# Designing an antibody Fv against a heavy metal-responsive transcriptional regulator

Target, a heavy metal-responsive transcriptional regulator from Gammaproteobacteria: MEAPDTLTVKTLSIGDASTITGLSIDTLRYYERIGLVPGVSRNAGGQRRFSTGDIARLRFIRRAQAMDFSLDEIGQLLTLREQTGDVRADVRALTERKLAAIEARIEQLSALRDELAQLVLACRSSERDCPIIGRMNDDCCGHKAEGEHA

Starting Fv: VH: EVQLVESGGGLVQPGRSLRLSCTASGFTNSHDSVSWVRQAPGKGLEWVAEILMNPILPHTEYAESVKGRFTISRDDSKSIVYLQMNSLRTEDTALYYCTRTTTTYDPETDLYYYGMDVWGKGTTVTVSS VL: DIQMTQSPSSVSASVGDRVTITCRASQSISTKLNWYQQKPGKAPKLLIYAASKLHSGVPSRFSGSGSGTDFTLTISSLQPEDFASYFCQQEYSDTPTFGGGTKVEME

Predicted complex (target, then binder):
């Protein structure tokens, strides 16, 4: 009976998992350490072996990070996903708070984009001096000296 | 502020058991861990065991010298980390420290660093016939 | 386990001296090396993490360097409070290990 191939869970090295997920090896170790990817198996030599379930979990983590969830929030989402009861209200509440934060950040970035666009236009129309530096030093044209925040 | 206070040390005979306690207060980072580090009289430092303080995922690790004999655990309701030491040997004689390991991320190198930046005063374990 | 070899085991020095302590790992550990100071009868204190980064509150006379297998702790001008034992520690593996220590003593 060829048992090793039929009973061996198809697994990836940490290097292969790093390549597939786009996460650095050190980030994968950190995620295991803080428990975002629990139960990663080890071979006889002590090397990590990532299952297809581990890879799927890593992709979920990465997608949630792209939505600006923190690692603590992602831990909460992963915990809720593994519960057998109805968690819809809890997931919705967490997601609604994240949506509101993202909408506020879009407004901030839009304001910054508009200010930078005006400074670039002013700099291009100046033959001698660029007002971008003056704005940062002295808030050009009588304004208070303040920096623009990103 | 993080504070760590060890207790439970004493004199025991080889083959017996002892449980150390570390009262751990002031943790604000869920990704920190608590370790036990021991120091035999006049000797250097030896890391013994570690437990993550994240209540979702309490991962543990052990030094090879104690694996199978020692168990690290915690009681979050009392903010205590335990080290259960079974089958004690004379070479386990040491001052046992409880430490906090904190994590620092460097975004320029994408590396995580771990340092034991808070230490208790230690509790003495003597294993002798 | 990764073996950490520290040298010298002791050094006699005077206030104002430059002191250099080395630490060698049995395999590459990147920059994942910490240095600790331990005064007699006291718990260790973290001095340096990431091979070269000073922990909060550590005087600038302490510096660390190295990567891979070879690391150095330097005290540029020894002060009376620096007479202590110093330990390196790798945190690269899941099972951190310490060097044997270096005792810096007053001449």
């Amino acid at each position: 009976m060829e048992a090793p191939d039929t009973l061996t869970v198809k697994t990836l090295s940490i290097g292969d998992a790093s390549t597939i997920t786009g996460l650095s090896i050190d980030t994968l170790r950190y995620y295991e350490r803080i428990g975002l990817v629990p139960g990663v198996s080890r071979n006889a030599g002590g090397q990590r072996r990532f299952s297809t379930g581990d890879i799927a979990r890593l992709r979920f983590i990465r997608r949630a990070q792209a939505m600006d969830f923190s690692l603590d929030e992602i831990g909460q989402l992963l915990t809720l996903r593994e519960q057998t009861g109805d968690v819809r209200a809890d997931v919705r509440a967490l997601t609604e708070r994240k949506l509101a934060a993202i909408e506020a950040r879009i407004e901030q970035l839009s304001a910054l984009r508009d200010e930078l666009a005006q400074l670039v236009l002013a700099c291009r129309s100046s033959e001698r001096d660029c007002p971008i530096i003056g704005r940062m030093n002295d808030d050009c044209c009588g304004h208070k000296a303040e920096g623009e925040h990103a | 502020e993080v504070q760590l206070v060890e207790s439970g040390g004493g004199l025991v005979q080889p083959g017996r058991s002892l449980r150390l306690s570390c009262t751990a207060s002031g943790f604000t980072n869920s990704h920190d861990s608590v370790s036990w580090v021991r120091q035999a009289p006049g000797k250097g430092l030896e890391w013994v065991a570690e437990i993550l303080m994240n209540p979702i995922l309490p991962h543990t690790e052990y030094a090879e010298s104690v694996k199978g004999r020692f168990t690290i655990s915690r009681d979050d309701s009392k903010s205590i980390v335990y080290l259960q030491m079974n089958s004690l040997r004379t070479e386990d004689t040491a001052l046992y420290y409880c430490t906090r390991t904190t994590t620092t991320y460097d975004p320029e190198t994408d590396l995580y660093y771990y340092g034991m930046d808070v230490w208790g005063k230690g509790t003495t374990v003597t294993v002798s016939s | 386990d990764i073996q950490m070899t520290q040298s010298p085991s002791s050094v006699s020095a005077s206030v104002g001296d430059r002191v250099t302590i080395t630490c060698r790992a049995s395999q590459s550990i990147s920059t994942k090396l910490n240095w600790y100071q331990q005064k007699p009868g006291k718990a260790p204190k973290l001095l340096i993490y990431a091979a070269s980064k000073l922990h909060s509150g550590v005087p600038s006379r302490f510096s660390g360097s190295g990567s891979g297998t070879d690391f150095t702790l330097t005290i540029s001008s020894l002060q009376p409070e620096d007479f202590a034992s110093y330990f390196c520690q790798q945190e690269y593996s899941d099972t951190p290990t310490f060097g044997g220590g270096t005792k810096v003593e007053m001449e």

The site centred on a helical stretch of the target, where Asp26, Arg29 and Arg33 supplied charge and Tyr30 and Ile34 offered nonpolar surface. It extended to the loop around target Gly35, to Leu71 and Asp72 on another helix, and to the strand residues Arg42 and Arg48. In the starting design, the VH loops covered target Tyr30, Arg33 and Ile34, and VH Glu50 formed a salt bridge with that arginine. VL Lys32 paired with target Asp26, and VL Asp94 with target Arg42 and Arg48.

All structures and binding effects described here were predicted by computation, not measured in a laboratory. Binder residues are marked VH or VL and are numbered sequentially along each chain, without an antibody numbering scheme. Each candidate was made from the best design so far and compared with it.

## VH Tyr112Lys

Replacing VH Tyr112 in CDR-H3 with lysine was predicted to impair binding. The tyrosine had rested against target Asp26, Thr27 and Tyr30, while its backbone hydrogen-bonded to Asp26. A lysine might seem a natural partner for that aspartate, but the candidate could not be placed reliably on the target, so its contacts were unknown. A flexible, charged chain was probably a poor substitute for a flat ring lying along the helix. The change was not kept.

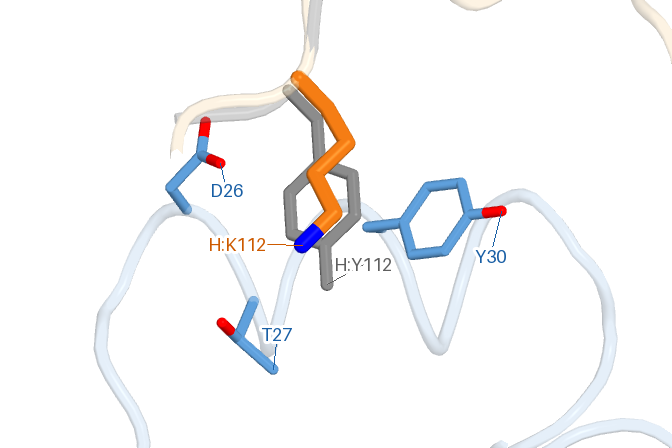
VH Tyr112Lys beside target Asp26, Thr27 and Tyr30, with the old side chain in gray, the new one in orange and target residues in blue. Here and below, any dashes link polar atoms that lie close in one sampled model; some don't hold up in repeat predictions, and the text doesn't count them.

## VH Leu57Phe

The CDR-H2 change VH Leu57Phe left predicted affinity about the same. Leucine had lain against target Gly35 and Pro38, and phenylalanine met the same residues. This patch appeared to accept either hydrophobic side chain, with the larger one finding no new partner. Leucine was retained.

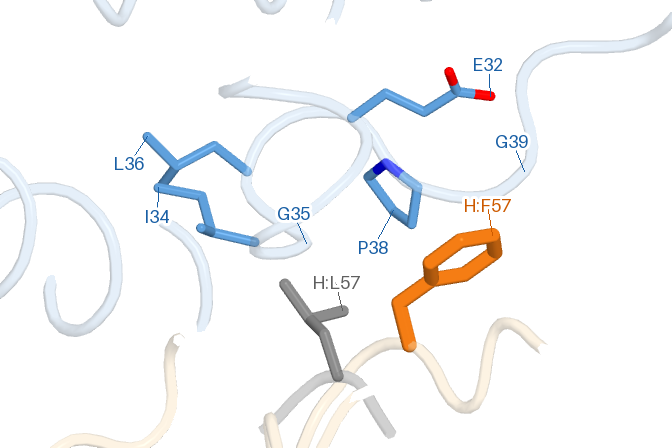
VH Leu57Phe with target Glu32, Ile34, Gly35, Leu36, Pro38 and Gly39.

## VH Tyr112Ile

Predicted affinity decreased sharply with VH Tyr112Ile. No dependable model of the bound complex emerged, so it was unclear what became of the tyrosine's contacts with target Asp26, Thr27 and Tyr30. Hydrophobicity alone seemed insufficient here: isoleucine branches close to the backbone and lacks the broad face of an aromatic ring. The starting Fv remained the best design so far.

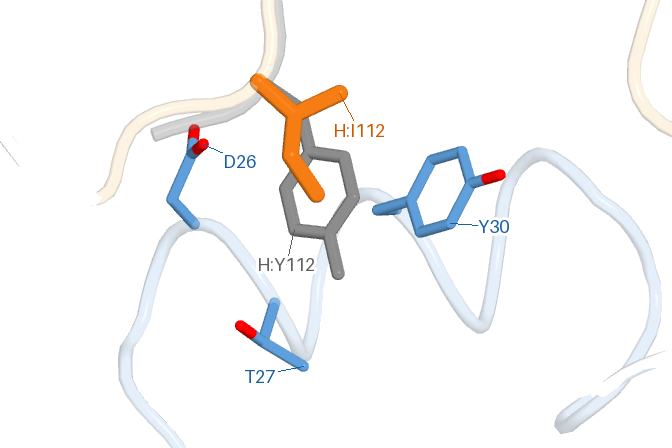
VH Tyr112Ile with target Asp26, Thr27 and Tyr30.

## VL Asp94Tyr

In CDR-L3, VL Asp94Tyr was predicted to impair binding. The aspartate had formed salt bridges with target Arg42 and Arg48, whereas the tyrosine candidate's position on the target was uncertain. Tyrosine can stack against arginine, but it cannot balance a positive charge, so the loss of the carboxylate was the likely cause. The aspartate stayed.

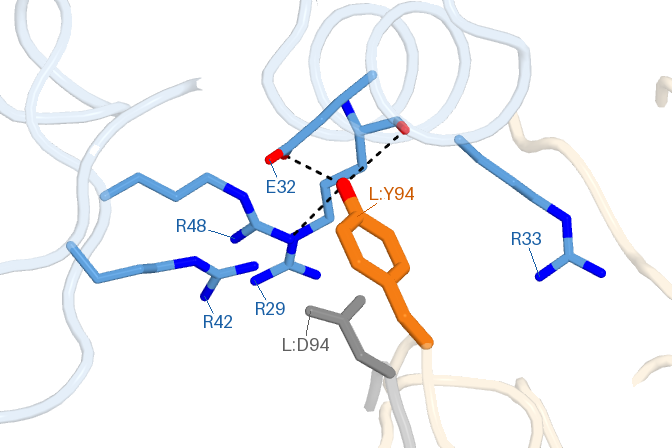
VL Asp94Tyr with target Arg29, Glu32, Arg33, Arg42 and Arg48.

## VH His31Tyr

Changing VH His31 in CDR-H1 to tyrosine made little difference to predicted binding. Histidine had hydrogen-bonded to target Tyr30 and Asp72 and leaned on Ile34. Tyrosine kept the Ile34 contact and both touched and hydrogen-bonded to Asp72, but the bond to Tyr30 disappeared, as did one between VH Ser33 and target Arg33. The larger ring may have roughly offset those losses. The change was not carried forward.

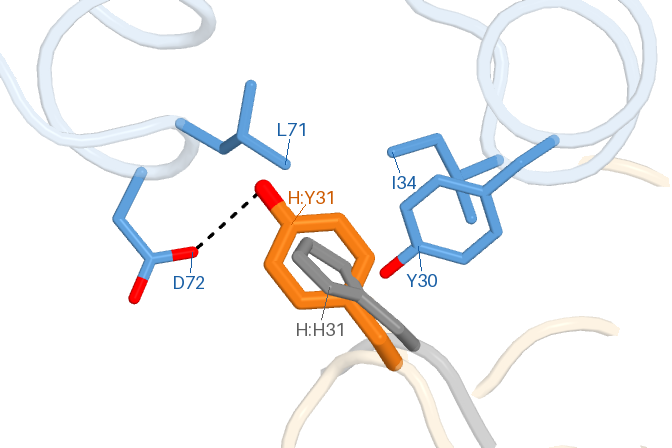
VH His31Tyr with target Tyr30, Ile34, Leu71 and Asp72.

## VH His59Gln

Predicted affinity was essentially unchanged by VH His59Gln in CDR-H2. Histidine had only grazed target Glu32 and Arg33, and glutamine settled more fully against Glu32. Exchanging one polar side chain for another without gaining a hydrogen bond apparently offered little, and histidine was kept.

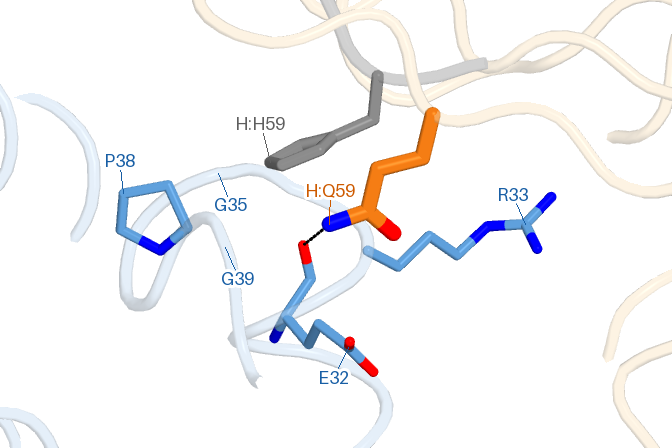
VH His59Gln with target Glu32, Arg33, Gly35, Pro38 and Gly39.

## VH His31Phe

VH His31Phe was predicted to improve binding. Phenylalanine gave up the histidine's hydrogen bonds to target Tyr30 and Asp72 and instead nestled against Ile34, Leu71 and Asp72. The bond from VH Ser33 to target Arg33 was again lost.

The contact with target Leu71 set this candidate apart from both histidine and tyrosine. A wholly nonpolar ring plausibly suited the surface formed by target Ile34 and Leu71, while tyrosine's hydrogen bond to Asp72 may have held its ring in a less useful position. This candidate became the best design so far.

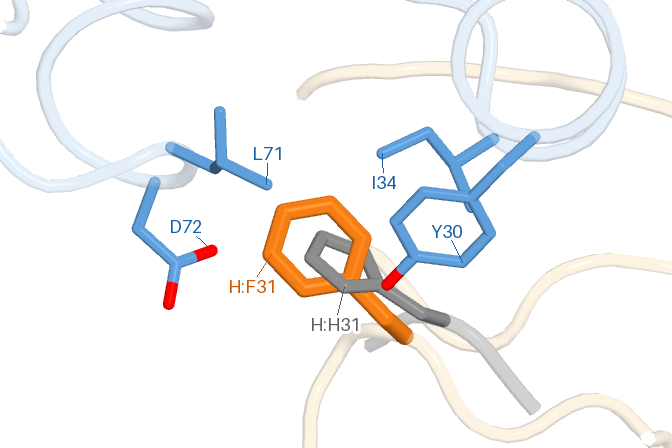
VH His31Phe with target Tyr30, Ile34, Leu71 and Asp72.

## VH Pro107Ser

The CDR-H3 change VH Pro107Ser had no appreciable effect on predicted affinity. Neither residue made a consistent contact with the target. Removing a proline can loosen a loop, but any such effect seemed unimportant here. Proline was retained.

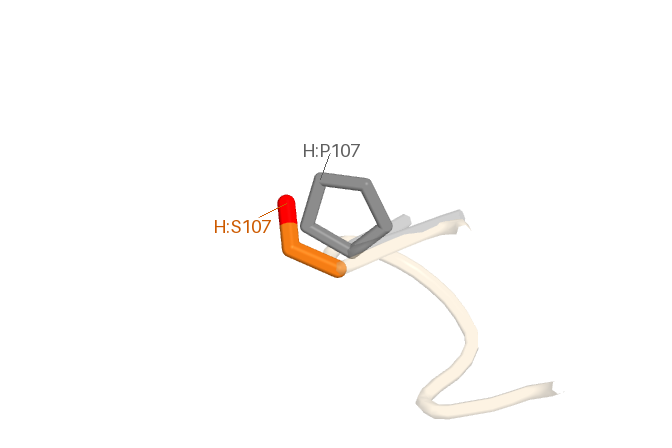
VH Pro107Ser, with no target residue near enough to be drawn.

## VH Tyr114Ser

Predicted affinity decreased when VH Tyr114 in CDR-H3 became serine. The tyrosine had lain against target Tyr30 and Arg33, whereas the much smaller serine only brushed Arg33. Salt bridges also disappeared elsewhere, between VH Glu50 and target Arg33 and between VL Asp94 and target Arg42 and Arg48. These wider losses suggested that the ring helped seat both chains for charge pairing. The change was discarded.

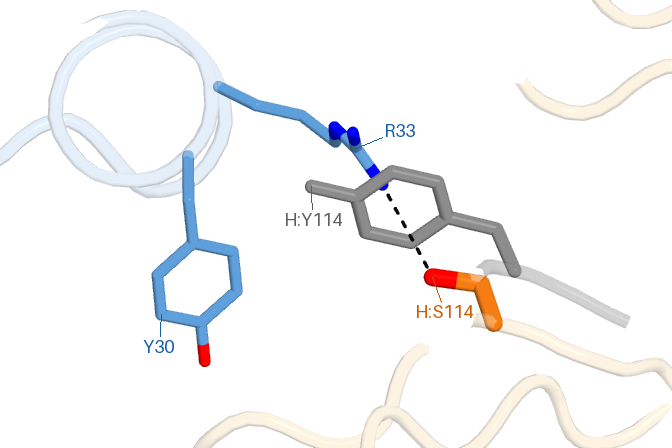
VH Tyr114Ser with target Tyr30 and Arg33.

## VH Thr101Asp

VH Thr101Asp, near the start of CDR-H3, was predicted to impair binding severely. Threonine had made only marginal contact with target Arg33, and aspartate formed a salt bridge with it, so the contacts alone did not explain the result. One possibility was that the arginine, already paired with VH Glu50, could not repay the cost of removing water from another carboxylate. The acidic side chains may also have repelled each other. Threonine stayed.

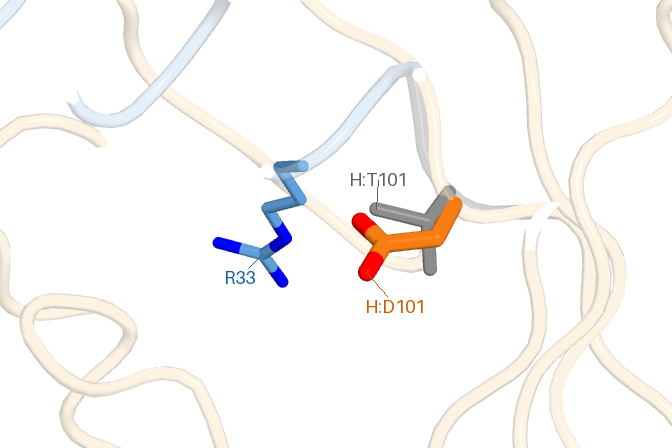
VH Thr101Asp with target Arg33.

## VH Thr103Leu

A large decrease in predicted affinity followed VH Thr103Leu, also in CDR-H3. Threonine had sat against target Tyr30, but with leucine the binding arrangement was too uncertain to interpret. Because VH Tyr112 and VH Tyr114 also contacted that target ring, there may have been no room for a longer side chain. Loss of the threonine hydroxyl could also have disturbed the loop. The change was dropped.

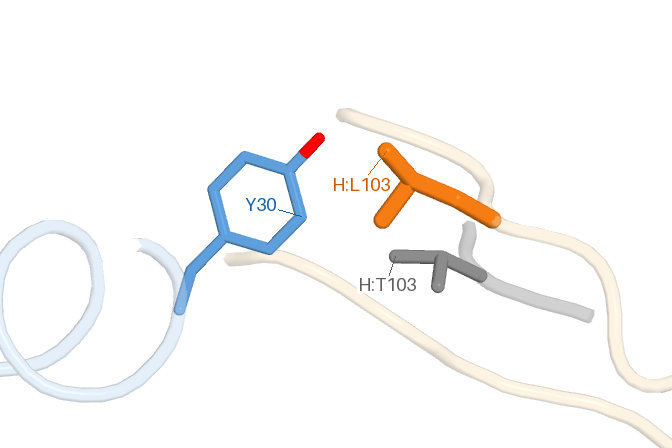
VH Thr103Leu with target Tyr30.

## VH Tyr112His

With VH Tyr112His, predicted affinity increased. Histidine preserved the backbone hydrogen bond to target Asp26 and the contact with Tyr30. It no longer rested on target Thr27, but its side chain added a hydrogen bond to Asp26.

Unlike lysine and isoleucine, histidine retained a flat aromatic ring, which appeared to be the main requirement at this position. Its ring nitrogens also offered a polar partner for the neighbouring carboxylate. The change joined VH His31Phe in the best design so far.

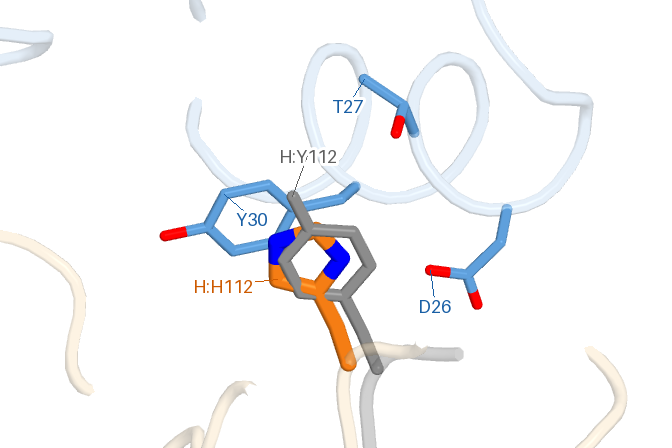
VH Tyr112His with target Asp26, Thr27 and Tyr30.

## VH Pro58Tyr

Replacing VH Pro58 in CDR-H2 with tyrosine was predicted to improve binding. Both residues made only glancing contact with target Gly35, so local contacts did not account for the gain. On the other chain, VL Asp94 acquired a salt bridge with target Arg29. Removing the proline may have let the loop relax and the Fv settle differently, although this candidate could not separate the loss of proline from the arrival of tyrosine. The change was carried forward.

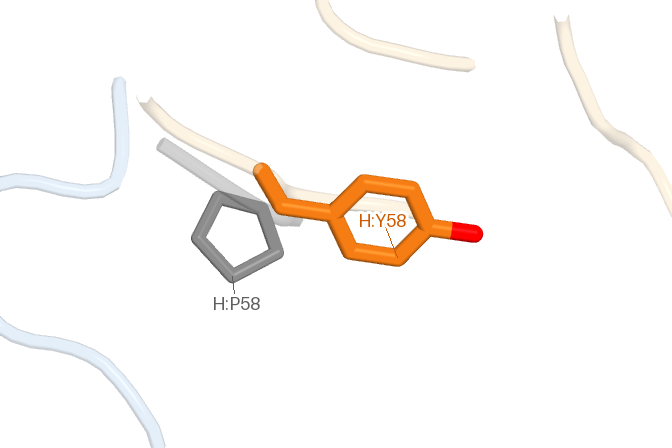
VH Pro58Tyr, with no target residue close enough to be shown.

## VH His112Tyr

The reversion VH His112Tyr left predicted affinity about level with the best design so far. Tyrosine kept the backbone hydrogen bond to target Asp26, lost the side-chain bond, and again lay across Asp26, Thr27 and Tyr30. Elsewhere, VH Ile56 gained contact with target Thr79, and VH Asp110 hydrogen-bonded to target Ser24.

Those gains may have compensated for the lost bond. Histidine's earlier advantage was not evident with VH Tyr58 present, so the preference between the rings may have depended on the rest of the design. Histidine was retained.

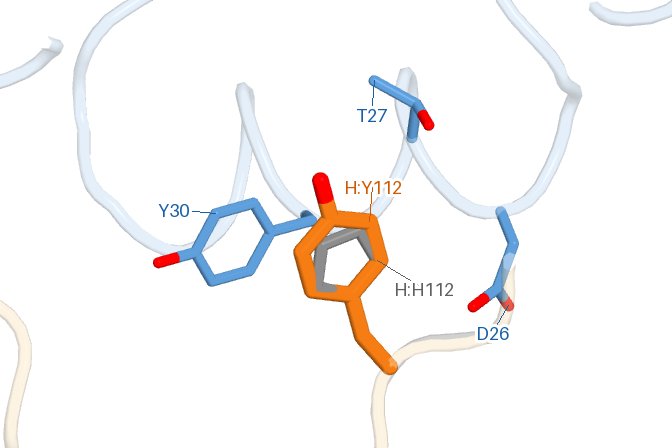
VH His112Tyr with target Asp26, Thr27 and Tyr30.

## VH His31Phe, Pro58Tyr and Tyr112His together

The best design overall carried VH His31Phe, VH Pro58Tyr and VH Tyr112His, with VL unchanged. It was predicted to bind far better than the starting Fv, and its interface was modelled with confidence.

Final Fv: VH: EVQLVESGGGLVQPGRSLRLSCTASGFTNSFDSVSWVRQAPGKGLEWVAEILMNPILYHTEYAESVKGRFTISRDDSKSIVYLQMNSLRTEDTALYYCTRTTTTYDPETDLHYYGMDVWGKGTTVTVSS VL: DIQMTQSPSSVSASVGDRVTITCRASQSISTKLNWYQQKPGKAPKLLIYAASKLHSGVPSRFSGSGSGTDFTLTISSLQPEDFASYFCQQEYSDTPTFGGGTKVEME

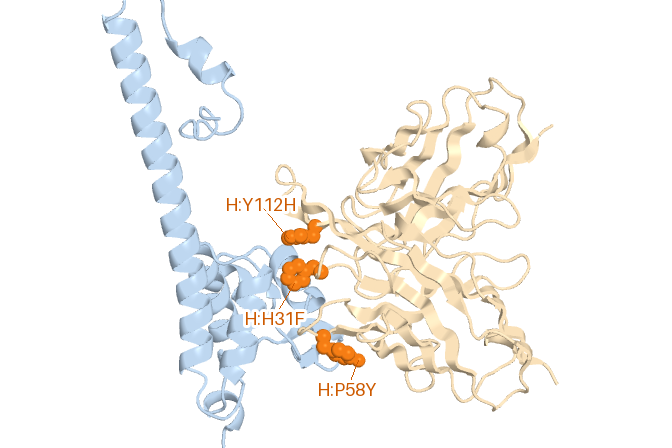
The whole final complex, with the target in pale blue, the binder in pale orange and the side chains changed by VH His31Phe, Pro58Tyr and Tyr112His as orange spheres.

## What the predictions favored for this target

The predictions favored aromatic side chains around the target's Tyr30 and Ile34. Phenylalanine did best of the residues tried at VH 31, where it reached target Ile34 and Leu71. VH 112 suited histidine or tyrosine, with the ring against target Tyr30 and the backbone bonded to Asp26. Tyrosine at VH 114 spanned target Tyr30 and Arg33, and the compact threonine was preferred over leucine at VH 103.

Complementary charges surrounded these contacts. Aspartate was favored at VL 94, facing target Arg29, Arg42 and Arg48. VH Glu50 with target Arg33 and VL Lys32 with target Asp26 were also paired in the final model, though neither binder position was varied. Tyrosine was preferred over proline at VH 58, possibly for an indirect reason, while VH 57, 59 and 107 tolerated the changes tried without benefit.

The predictions argued against removing the rings at VH 112 and 114, adding bulk at VH 103, or giving up the negative charge at VL 94. They also strongly disfavored aspartate at VH 101, even though it formed a new salt bridge.